A binder for this site on a glutathione S-transferase from Pseudomonadota has to deal with several kinds of surface at once. Aromatic and aliphatic side chains project from helices, loops offer backbone groups for hydrogen bonding, and acidic and basic residues lie side by side. Here a 66-residue minibinder takes on that mixture.

The target sequence: MALELWWGSGSPYSWRALLALEYKRLDYISHQVQFSKQEHQSPQLLAMNPRGRVPVLKDGDYVCFESLAILHYLERKYPTPPLFGHSAPEAGTITRVICEYQGYAEEHIQKIIYTILFQDMDGRMEEVERALGNVIGEARTIEARLSASSWLVGDSFSAADIVVFPGIQVLLRALERREARELRARLLPVEVNFPAIAAWIRRIEALPGYEHTYPPHWRE

The starting binder: SREIVDDFFNGEDGGRALDLFFYNDDDVARDIFDEFFPDVDPDDRPEVLEEFRERMAEAYFNFDGR

Predicted starting complex, target first:
């Protein structure tokens, strides 16, 4: 039976799963969820994940949701090429970098995106600038790592890159919006402000299979 | 205002609005609101807009997992 993935274009968590599948060169049936067909509330999706969220991976009778759980499942079943390193120190460092991103950056990235997309920036600029200050602090840490190595952990692409890259991409895209004009200068252009991050983005974009992971609606 | 927004999202336009929001990079929730509610009474607009924004955000967070 083939692997099957339910995912959404522009979802950073769906993008993690797509990157892992493509990097491991796995065949899968792609189910892009569409709102106009009410697929986000379908009985099939809810039966697999009661929270009704994507990504969802199905492998025969086994159903896995939560993007990091999907990465671990794929790694255990298809260990080559590795995403969690070859050694205990490598695996520990990869997971530490993931935890640092999720614990210290992701909340602030989400705050910025939420305010840009769903609120009035006027009256919230102090709050958003504070969130951006935290993101810039984490970006400096990431920049320093990437100045010393090709990937977030060492010389090999890993789950750390898979977890962090989509969140950065969604943030950078949100910062291009006119509503973010007075906010973006500390990050954009990324080639000027964080050249090692910019180079790392290009390295990921050059990976075989990357184009299959790119959000389809972003090509318009 | 809640009933107006509930009726909207339960109808066919709700799915179209969500597709436009998620798949049109030029729009924020307010832009989608202005497209579908151009004739809302100015006195009611702040409340209808706020409810609409909350429903769009709910769709975003309930769809985009972890």
């Amino acid at each position: 039976m083939a692997l099957e993935l339910w995912w959404g274009s522009g979802s950073p968590y769906s993008w993690r799963a797509l990157l892992a599948l493509e990097y491991k060169r796995l065949d899968y049936i792609s189910h892009q969820v569409q709102f106009s067909k009410q697929e986000h509330q379908s009985p099939q999706l809810l039966a697999m994940n009661p929270r009704g969220r994507v990504p969802v991976l199905k492998d025969g009778d086994y159903v896995c949701f939560e993007s990091l759980a999907i990465l671990h499942y794929l790694e255990r079943k298809y260990p080559t090429p590795p995403l969690f390193g070859h050694s205990a120190p490598e695996a520990g460092t990869i997971t530490r970098v993931i935890c640092e991103y999720q614990g210290y950056a992701e909340e602030h990235i989400q705050k910025i995106i939420y305010t840009i997309l769903f609120q009035d920036m006027d009256g919230r600029m102090e709050e958003v600038e504070r969130a951006l200050g935290n993101v810039i602090g984490e970006a400096r840490t990431i920049e320093a790592r990437l100045s010393a190595s090709s990937w977030l952990v060492g010389d090999s692409f890993s789950a750390a890159d898979i977890v962090v890259f989509p969140g950065i991409q969604v943030l950078l895209r949100a910062l291009e919006r006119r509503e973010a004009r007075e906010l973006r200068a500390r990050l954009l252009p990324v080639e000027v402000n964080f050249p090692a991050i910019a180079a790392w983005i290009r390295r990921i974009e050059a990976l075989p299979g990357y184009e299959h992971t790119y959000p389809p609606h972003w090509r318009e | 205002s809640r009933e107006i927004v509930d009726d909207f999202f339960n109808g066919e336009d709700g799915g179209r609005a969500l597709d436009l929001f998620f798949y049109n990079d030029d729009d924020v929730a307010r832009d989608i609101f202005d497209e579908f509610f151009p004739d809302v009474d100015p006195d009611d607009r702040p409340e209808v807009l706020e409810e609409f924004r909350e429903r769009m955000a709910e769709a975003y967070f309930n769809f985009d997992g972890r």

The structures and the effects on binding are all computed, so they are plausible estimates and not measurements.

In the starting model, the binder's second helix lies against target Phe35, Ser36 and His217. The following loop and the start of helix 3 meet target Leu117, Asp120 and a charged stretch from Arg173 to Glu179. Helix 4 crosses target Tyr114 and Phe118, bringing the binder's tail to target Ser11, Val54 and Ser67. Each step mutates the reference, meaning the best design so far.

Step 1, p.Arg53Trp + p.Met56Ile + p.Gly65Glu, is predicted to weaken binding greatly. In the reference, binder Arg53 and Met56 rest on target Phe118, the arginine also pairs with target Asp120, and binder Gly65 shares a backbone hydrogen bond with target Val54. The variant cannot be placed reliably, and the damage cannot be assigned to any one mutation. The starting design remains the reference.

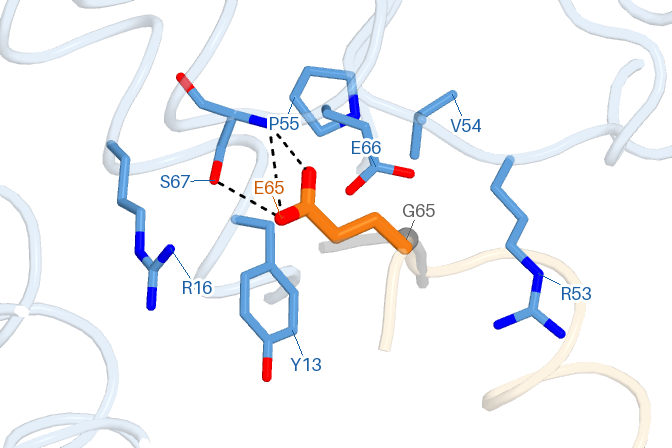
The p.Gly65Glu site near target Tyr13, Arg53, Val54 and Ser67, with the old side chain gray, the new one orange and target residues blue. Dashes in these pictures mark polar contacts in a single prediction; some don't hold up in repeat predictions, and the text doesn't count them.

Step 2, p.Phe22His, is predicted to strengthen binding and is carried forward. The phenylalanine in helix 2 lies against target Phe35 while its backbone hydrogen-bonds to target His217. Histidine keeps both interactions and adds packing and a side-chain hydrogen bond with His217. A flat ring with polar nitrogens probably suits this partly polar spot, even though binder Asp19 gives up some nearby contacts.

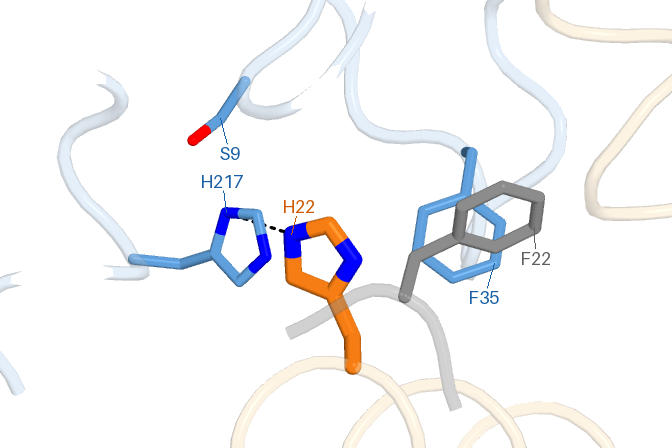
The p.Phe22His site with target Ser9, Phe35 and His217.

In step 3, p.Asp64Ile is predicted to strengthen binding greatly, giving a new reference. At the end of helix 4, the aspartate hydrogen-bonds to target Ser11 and touches Tyr13. Isoleucine packs against target Ser11 and Pro12, with its backbone now making the bond to Ser11. The tail also resettles, as binder Arg66 takes over from Phe63 in bonding to the backbone of target Val54. A likely benefit is that the site is filled without the cost of stripping water from a carboxylate.

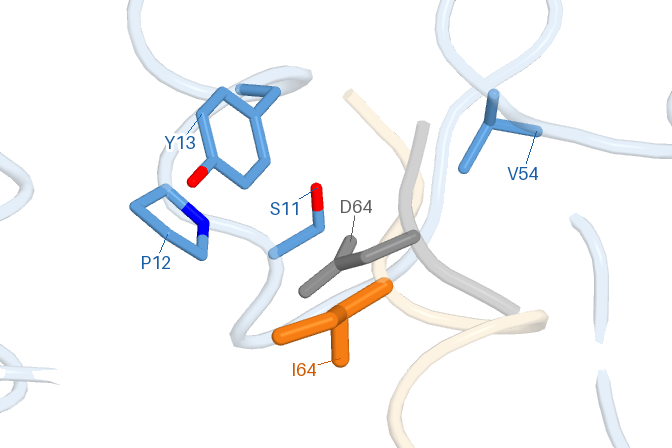
The p.Asp64Ile site with target Ser11, Pro12, Tyr13 and Val54.

Step 4 makes p.Asp31Glu, which is predicted to weaken binding sharply and is dropped. The aspartate in helix 3 sits near the like charge of target Glu179, and the glutamate finds no lasting partner. Meanwhile binder Val28 comes away from target Leu117, and binder Ala29 loses its backbone bond to Leu117 and its contact with target Phe118. One extra methylene seems enough to unsettle this whole turn.

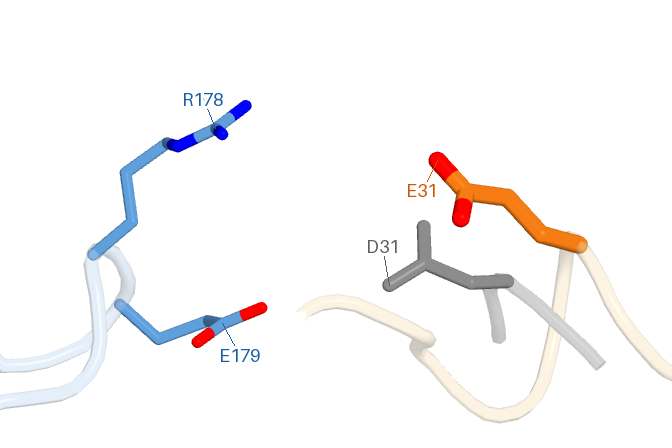
The p.Asp31Glu site beside target Arg178 and Glu179.

Step 5, p.Arg30His, is predicted to weaken binding, so the reference stands. The arginine reaches from helix 3 to form a salt bridge with target Asp120. Histidine, shorter and mostly neutral, makes no persistent contact, and binder Val28 slips off target Leu117 and Glu179. The ion pair may help hold the adjacent loop in place.

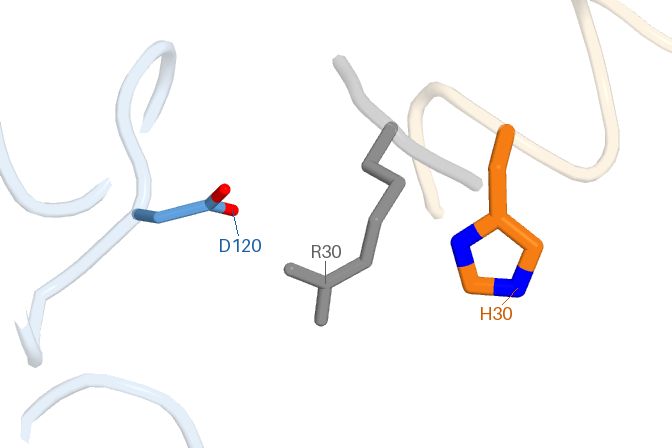
The p.Arg30His site with target Asp120.

Step 6 tries p.Gly65Glu alone, and it is predicted to weaken binding greatly. The glycine only grazes target Tyr13, Arg53 and Val54. Glutamate packs against Tyr13, but binder Arg66 loses its backbone-to-backbone bonds with target Val54 and Ser67. Glycine, which stays, probably gives the tail the room or flexibility to make those bonds. This mutation could explain the result of step 1, though that does not clear the other two.

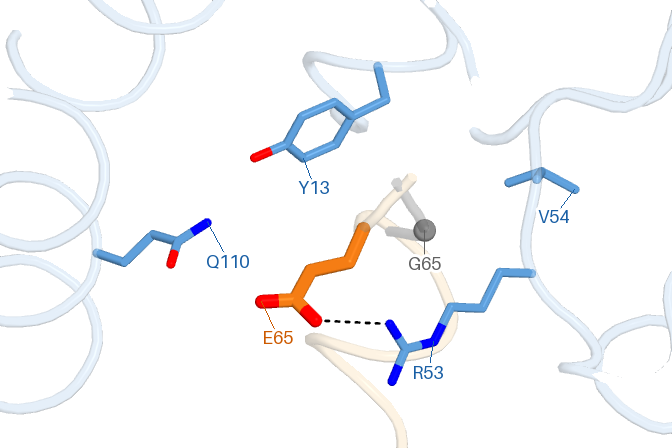
The p.Gly65Glu site among target Tyr13, Arg53, Val54 and Gln110.

In step 7, p.Gly15Ala is predicted to strengthen binding and joins the reference. Neither residue makes much contact: glycine brushes target Gln38, and alanine target Ser36. Further along helix 2, however, binder Leu18 gains packing against both, and binder His22 makes its intermittent hydrogen bond to target His217. Alanine favors a helix much more than glycine does, so the gain may come from steadying these neighbors.

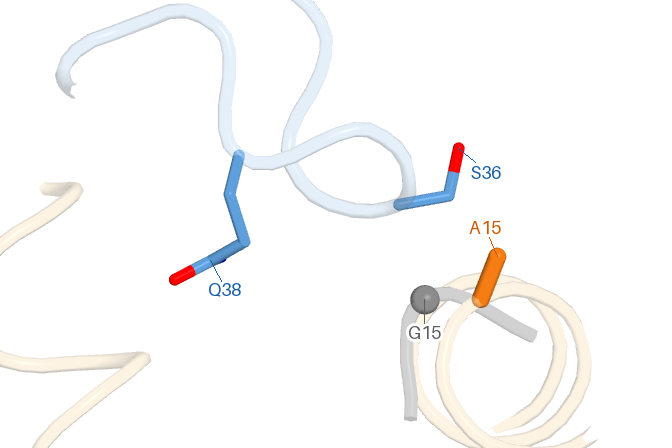
The p.Gly15Ala site near target Ser36 and Gln38.

Step 8, p.Leu18Ser, is predicted to weaken binding substantially and is set aside. The leucine spans target Phe35, Ser36 and Gln38. Serine still meets the first two but falls short of Gln38, and binder His22 loses its hydrogen bond to target His217. New contacts elsewhere do not compensate, presumably because a small hydroxyl-bearing side chain covers this patch poorly.

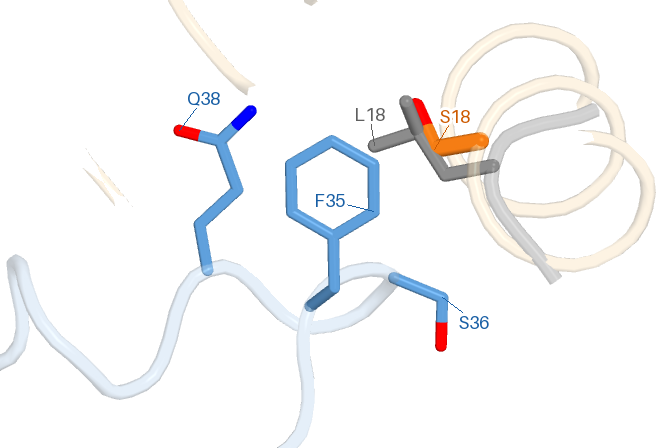
The p.Leu18Ser site with target Phe35, Ser36 and Gln38.

With p.Ala15Arg in step 9, predicted binding is about the same, and alanine stays. The arginine only skims target Ser36 and Lys37. It too is comfortable in a helix, which fits the idea that binder position 15 matters more for backbone shape than for direct contact.

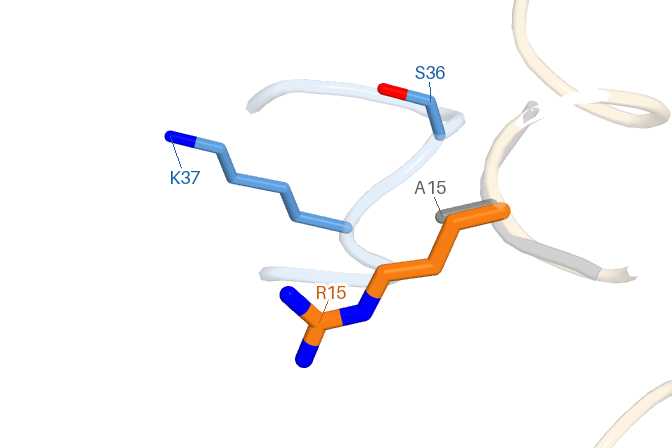
The p.Ala15Arg site near target Ser36 and Lys37.

Step 10 introduces p.Asp25Tyr, which is predicted to weaken binding greatly and is not kept. This loop aspartate forms a salt bridge with target Arg173. Tyrosine lies against that arginine and hydrogen-bonds to its backbone, while the binder's backbone bond to target Arg177 survives. Farther off, binder Asn62 loses a hydrogen bond to target Arg53. The inference is that neutral contacts cannot replace a negative charge at this basic patch.

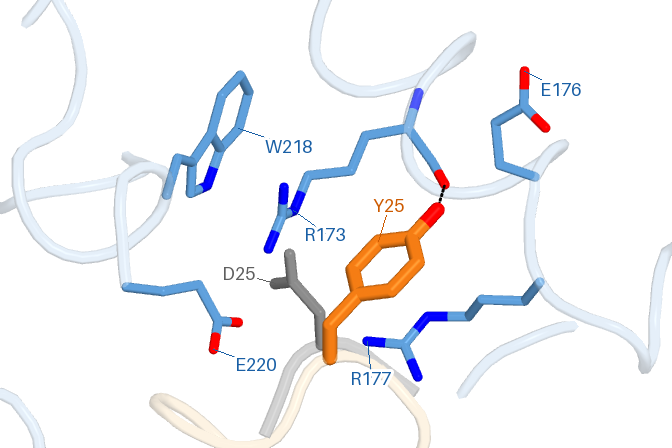
The p.Asp25Tyr site with target Arg173, Glu176, Arg177, Trp218 and Glu220.

Step 11, p.Ala57Gly, is predicted to weaken binding, leaving the reference unchanged. The alanine methyl on helix 4 nestles against target Tyr114 and Phe118, which glycine hardly reaches. No other contact changes, so the cost probably comes from that lost packing, perhaps together with a looser helix.

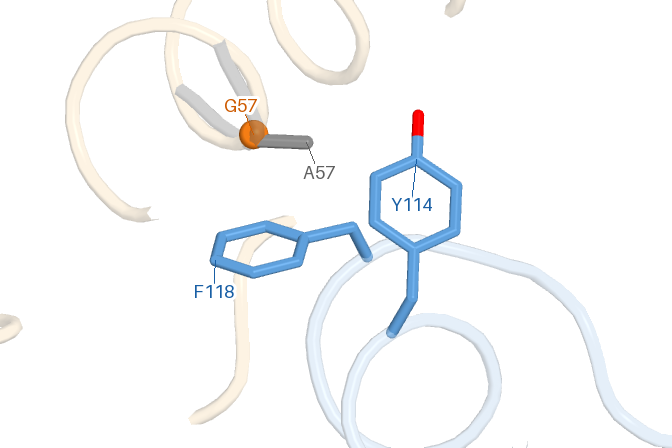
The p.Ala57Gly site with target Tyr114 and Phe118.

In step 12, p.Asp27Trp leaves predicted binding essentially unchanged and is not adopted. Both side chains have only glancing contact with target Arg177. Unlike binder Asp25 in the same loop, this aspartate has no salt bridge to lose, which may be why it tolerates such a change in size and charge.

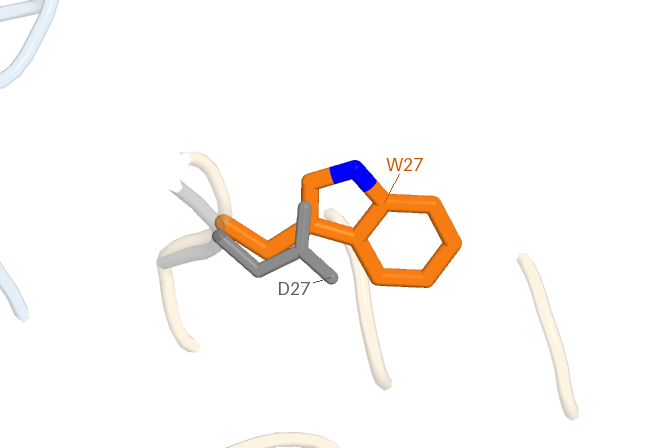
The p.Asp27Trp site, with no target residue near enough to be drawn.

Step 13, p.Leu18Ala, is predicted to weaken binding severely, and leucine is retained. No dependable arrangement of the complex emerges, so the fate of the contacts with target Phe35, Ser36 and Gln38 is unknown. Still, alanine is nonpolar and favors helices, so taken with serine it suggests that the bulk of leucine is what counts.

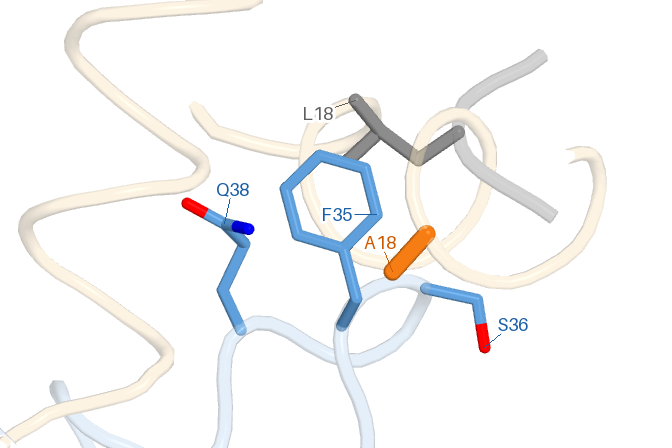
The p.Leu18Ala variant laid onto the earlier design's pose, with target Phe35, Ser36 and Gln38.

Step 14 brings p.Phe63Gln, which is predicted to weaken binding greatly and is discarded. The ring on helix 4 sits among target Gly8, Val33, Phe35 and His40. Glutamine keeps only Phe35 of these, adding a hydrogen bond to the backbone of target Ser9, and binder Leu18 and His22 lose contacts too. A flexible amide apparently cannot fill this recess as an aromatic ring does.

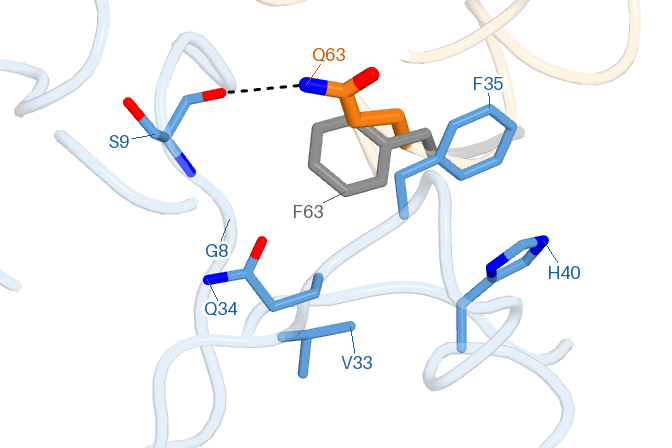
The p.Phe63Gln site among target Gly8, Ser9, Val33, Phe35 and His40.

For step 15, p.Asp19His, the prediction is no appreciable change in binding, and the reference holds. Either residue leans from helix 2 onto target Ser36. Binder Tyr23 gains contacts with target Gln34 and Phe35, while binder His22 and Phe61 each give something up, so the changes may simply cancel.

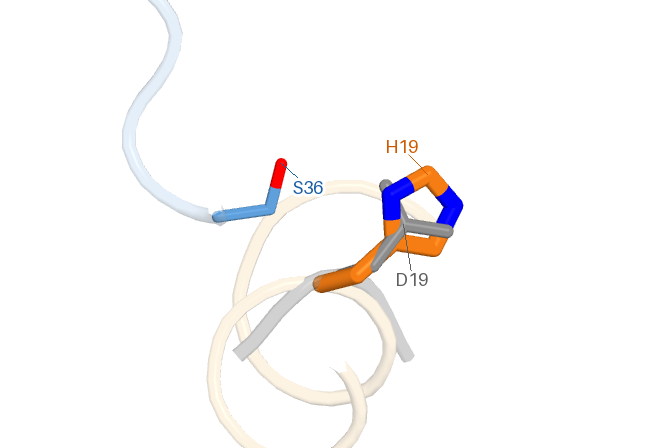
The p.Asp19His site beside target Ser36.

Step 16, p.Val28Trp, is predicted to weaken binding sharply and is dropped. The loop valine fits against target Leu117 and Glu179. Tryptophan leaves Leu117 to lie along target Arg178 and Glu179, and binder Leu18 and His22 lose contacts in helix 2. The indole may be too large for the valine's niche, shifting the binder as a whole.

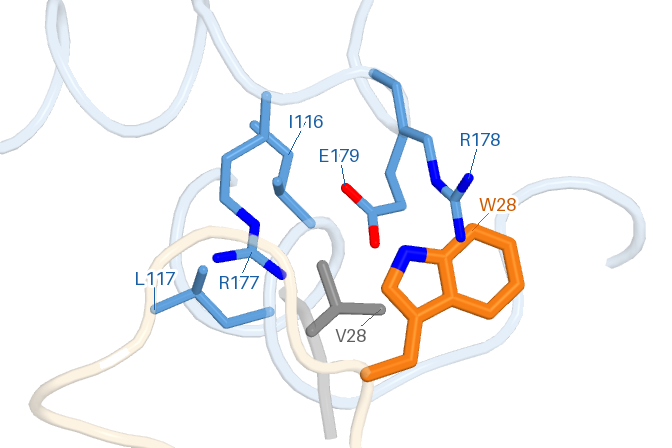
The p.Val28Trp site with target Ile116, Leu117, Arg177, Arg178 and Glu179.

Step 17 combines p.Phe61Leu + p.Asn62Asp + p.Gly65Pro, a set that is predicted to weaken binding greatly and is not kept. In the reference, binder Phe61 contacts target Gln110, Tyr114 and Phe118, binder Asn62 hydrogen-bonds to target Arg53, and binder Gly65 grazes the surface. The variant has no trustworthy placement. Losing the ring or stiffening the tail could each be costly, but none of the three mutations is isolated.

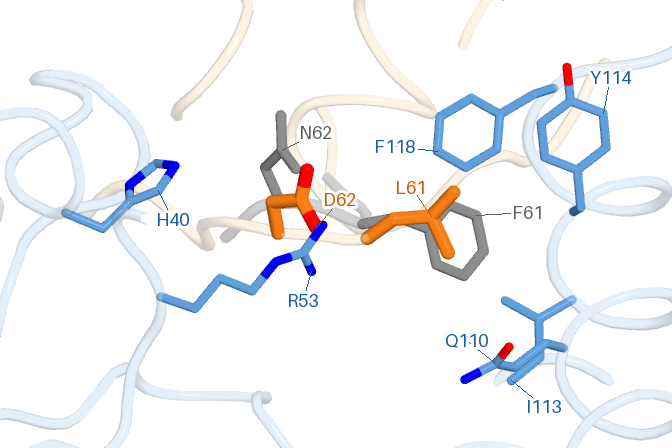
The p.Phe61Leu + p.Asn62Asp sites laid onto the earlier design's pose, with target His40, Arg53, Gln110, Tyr114 and Phe118.

Step 18 combines p.Asp27Leu + p.Arg53Gln + p.Asn62Ala, a set that is predicted to strengthen binding and becomes the reference. Binder Leu27 makes a backbone hydrogen bond to target Arg177, which the aspartate only brushed, and binder Val28 now packs there too. Binder Gln53 stays on target Phe118 but gives up the arginine's contact with target Gln119 and salt bridge to Asp120. Binder Ala62 loses the hydrogen bond to target Arg53. A better-seated loop might outweigh these losses, but the contacts do not settle which mutation helps.

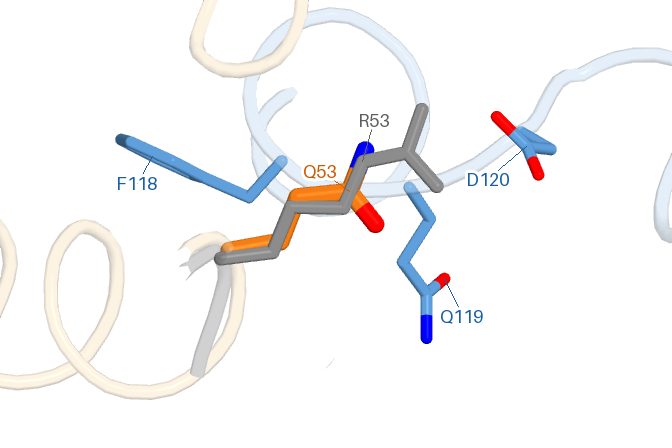
The binder's p.Arg53Gln site with target Phe118, Gln119 and Asp120.

The best design overall therefore carries p.Gly15Ala + p.Phe22His + p.Asp27Leu + p.Arg53Gln + p.Asn62Ala + p.Asp64Ile. It is predicted to bind far more strongly than the starting design, with a confidently modelled interface.

Its sequence: SREIVDDFFNGEDGARALDLFHYNDDLVARDIFDEFFPDVDPDDRPEVLEEFQERMAEAYFAFIGR

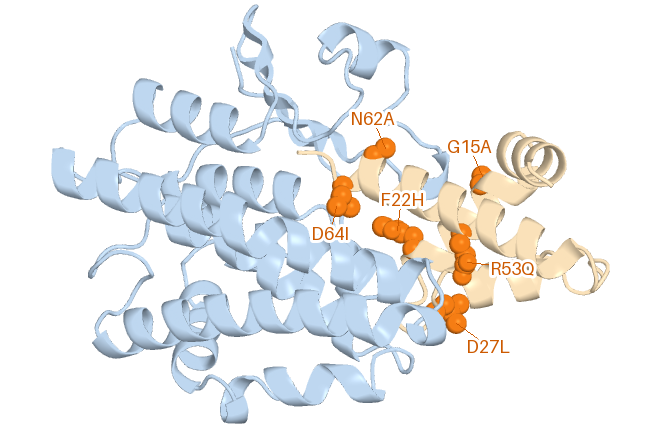
The whole final complex, with the target pale blue, the binder pale orange and side chains that differ from the start as orange spheres.

For this target, the predictions favor well-fitted nonpolar side chains on two patches. Around target Phe35 and Ser11, they call for the bulk of binder Leu18, the ring of Phe63 and isoleucine over aspartate at 64, with a polar ring at 22 facing target His217. Around target Tyr114, Leu117 and Phe118, they favor the compact binder residues Val28 and Ala57. Binder Phe21, Ala29, Met56, Tyr60 and Phe61 also cover that patch, though none is tested alone.

Charge is favored at particular places: binder Asp25 opposite target Arg173, binder Arg30 opposite target Asp120, and the short acid of binder Asp31, which pairs with target Arg178 in the final model. Backbone shape appears to matter too, with a helix former preferred at binder position 15 and glycine at 65, where the tail runs along target Val54 and Ser67. Binder positions 19 and 27 look permissive. The predictions argue against trimming binder Leu18 or Ala57, replacing Phe63 with an amide, enlarging Val28, Asp31 or Gly65, and removing the charge from Asp25 or Arg30.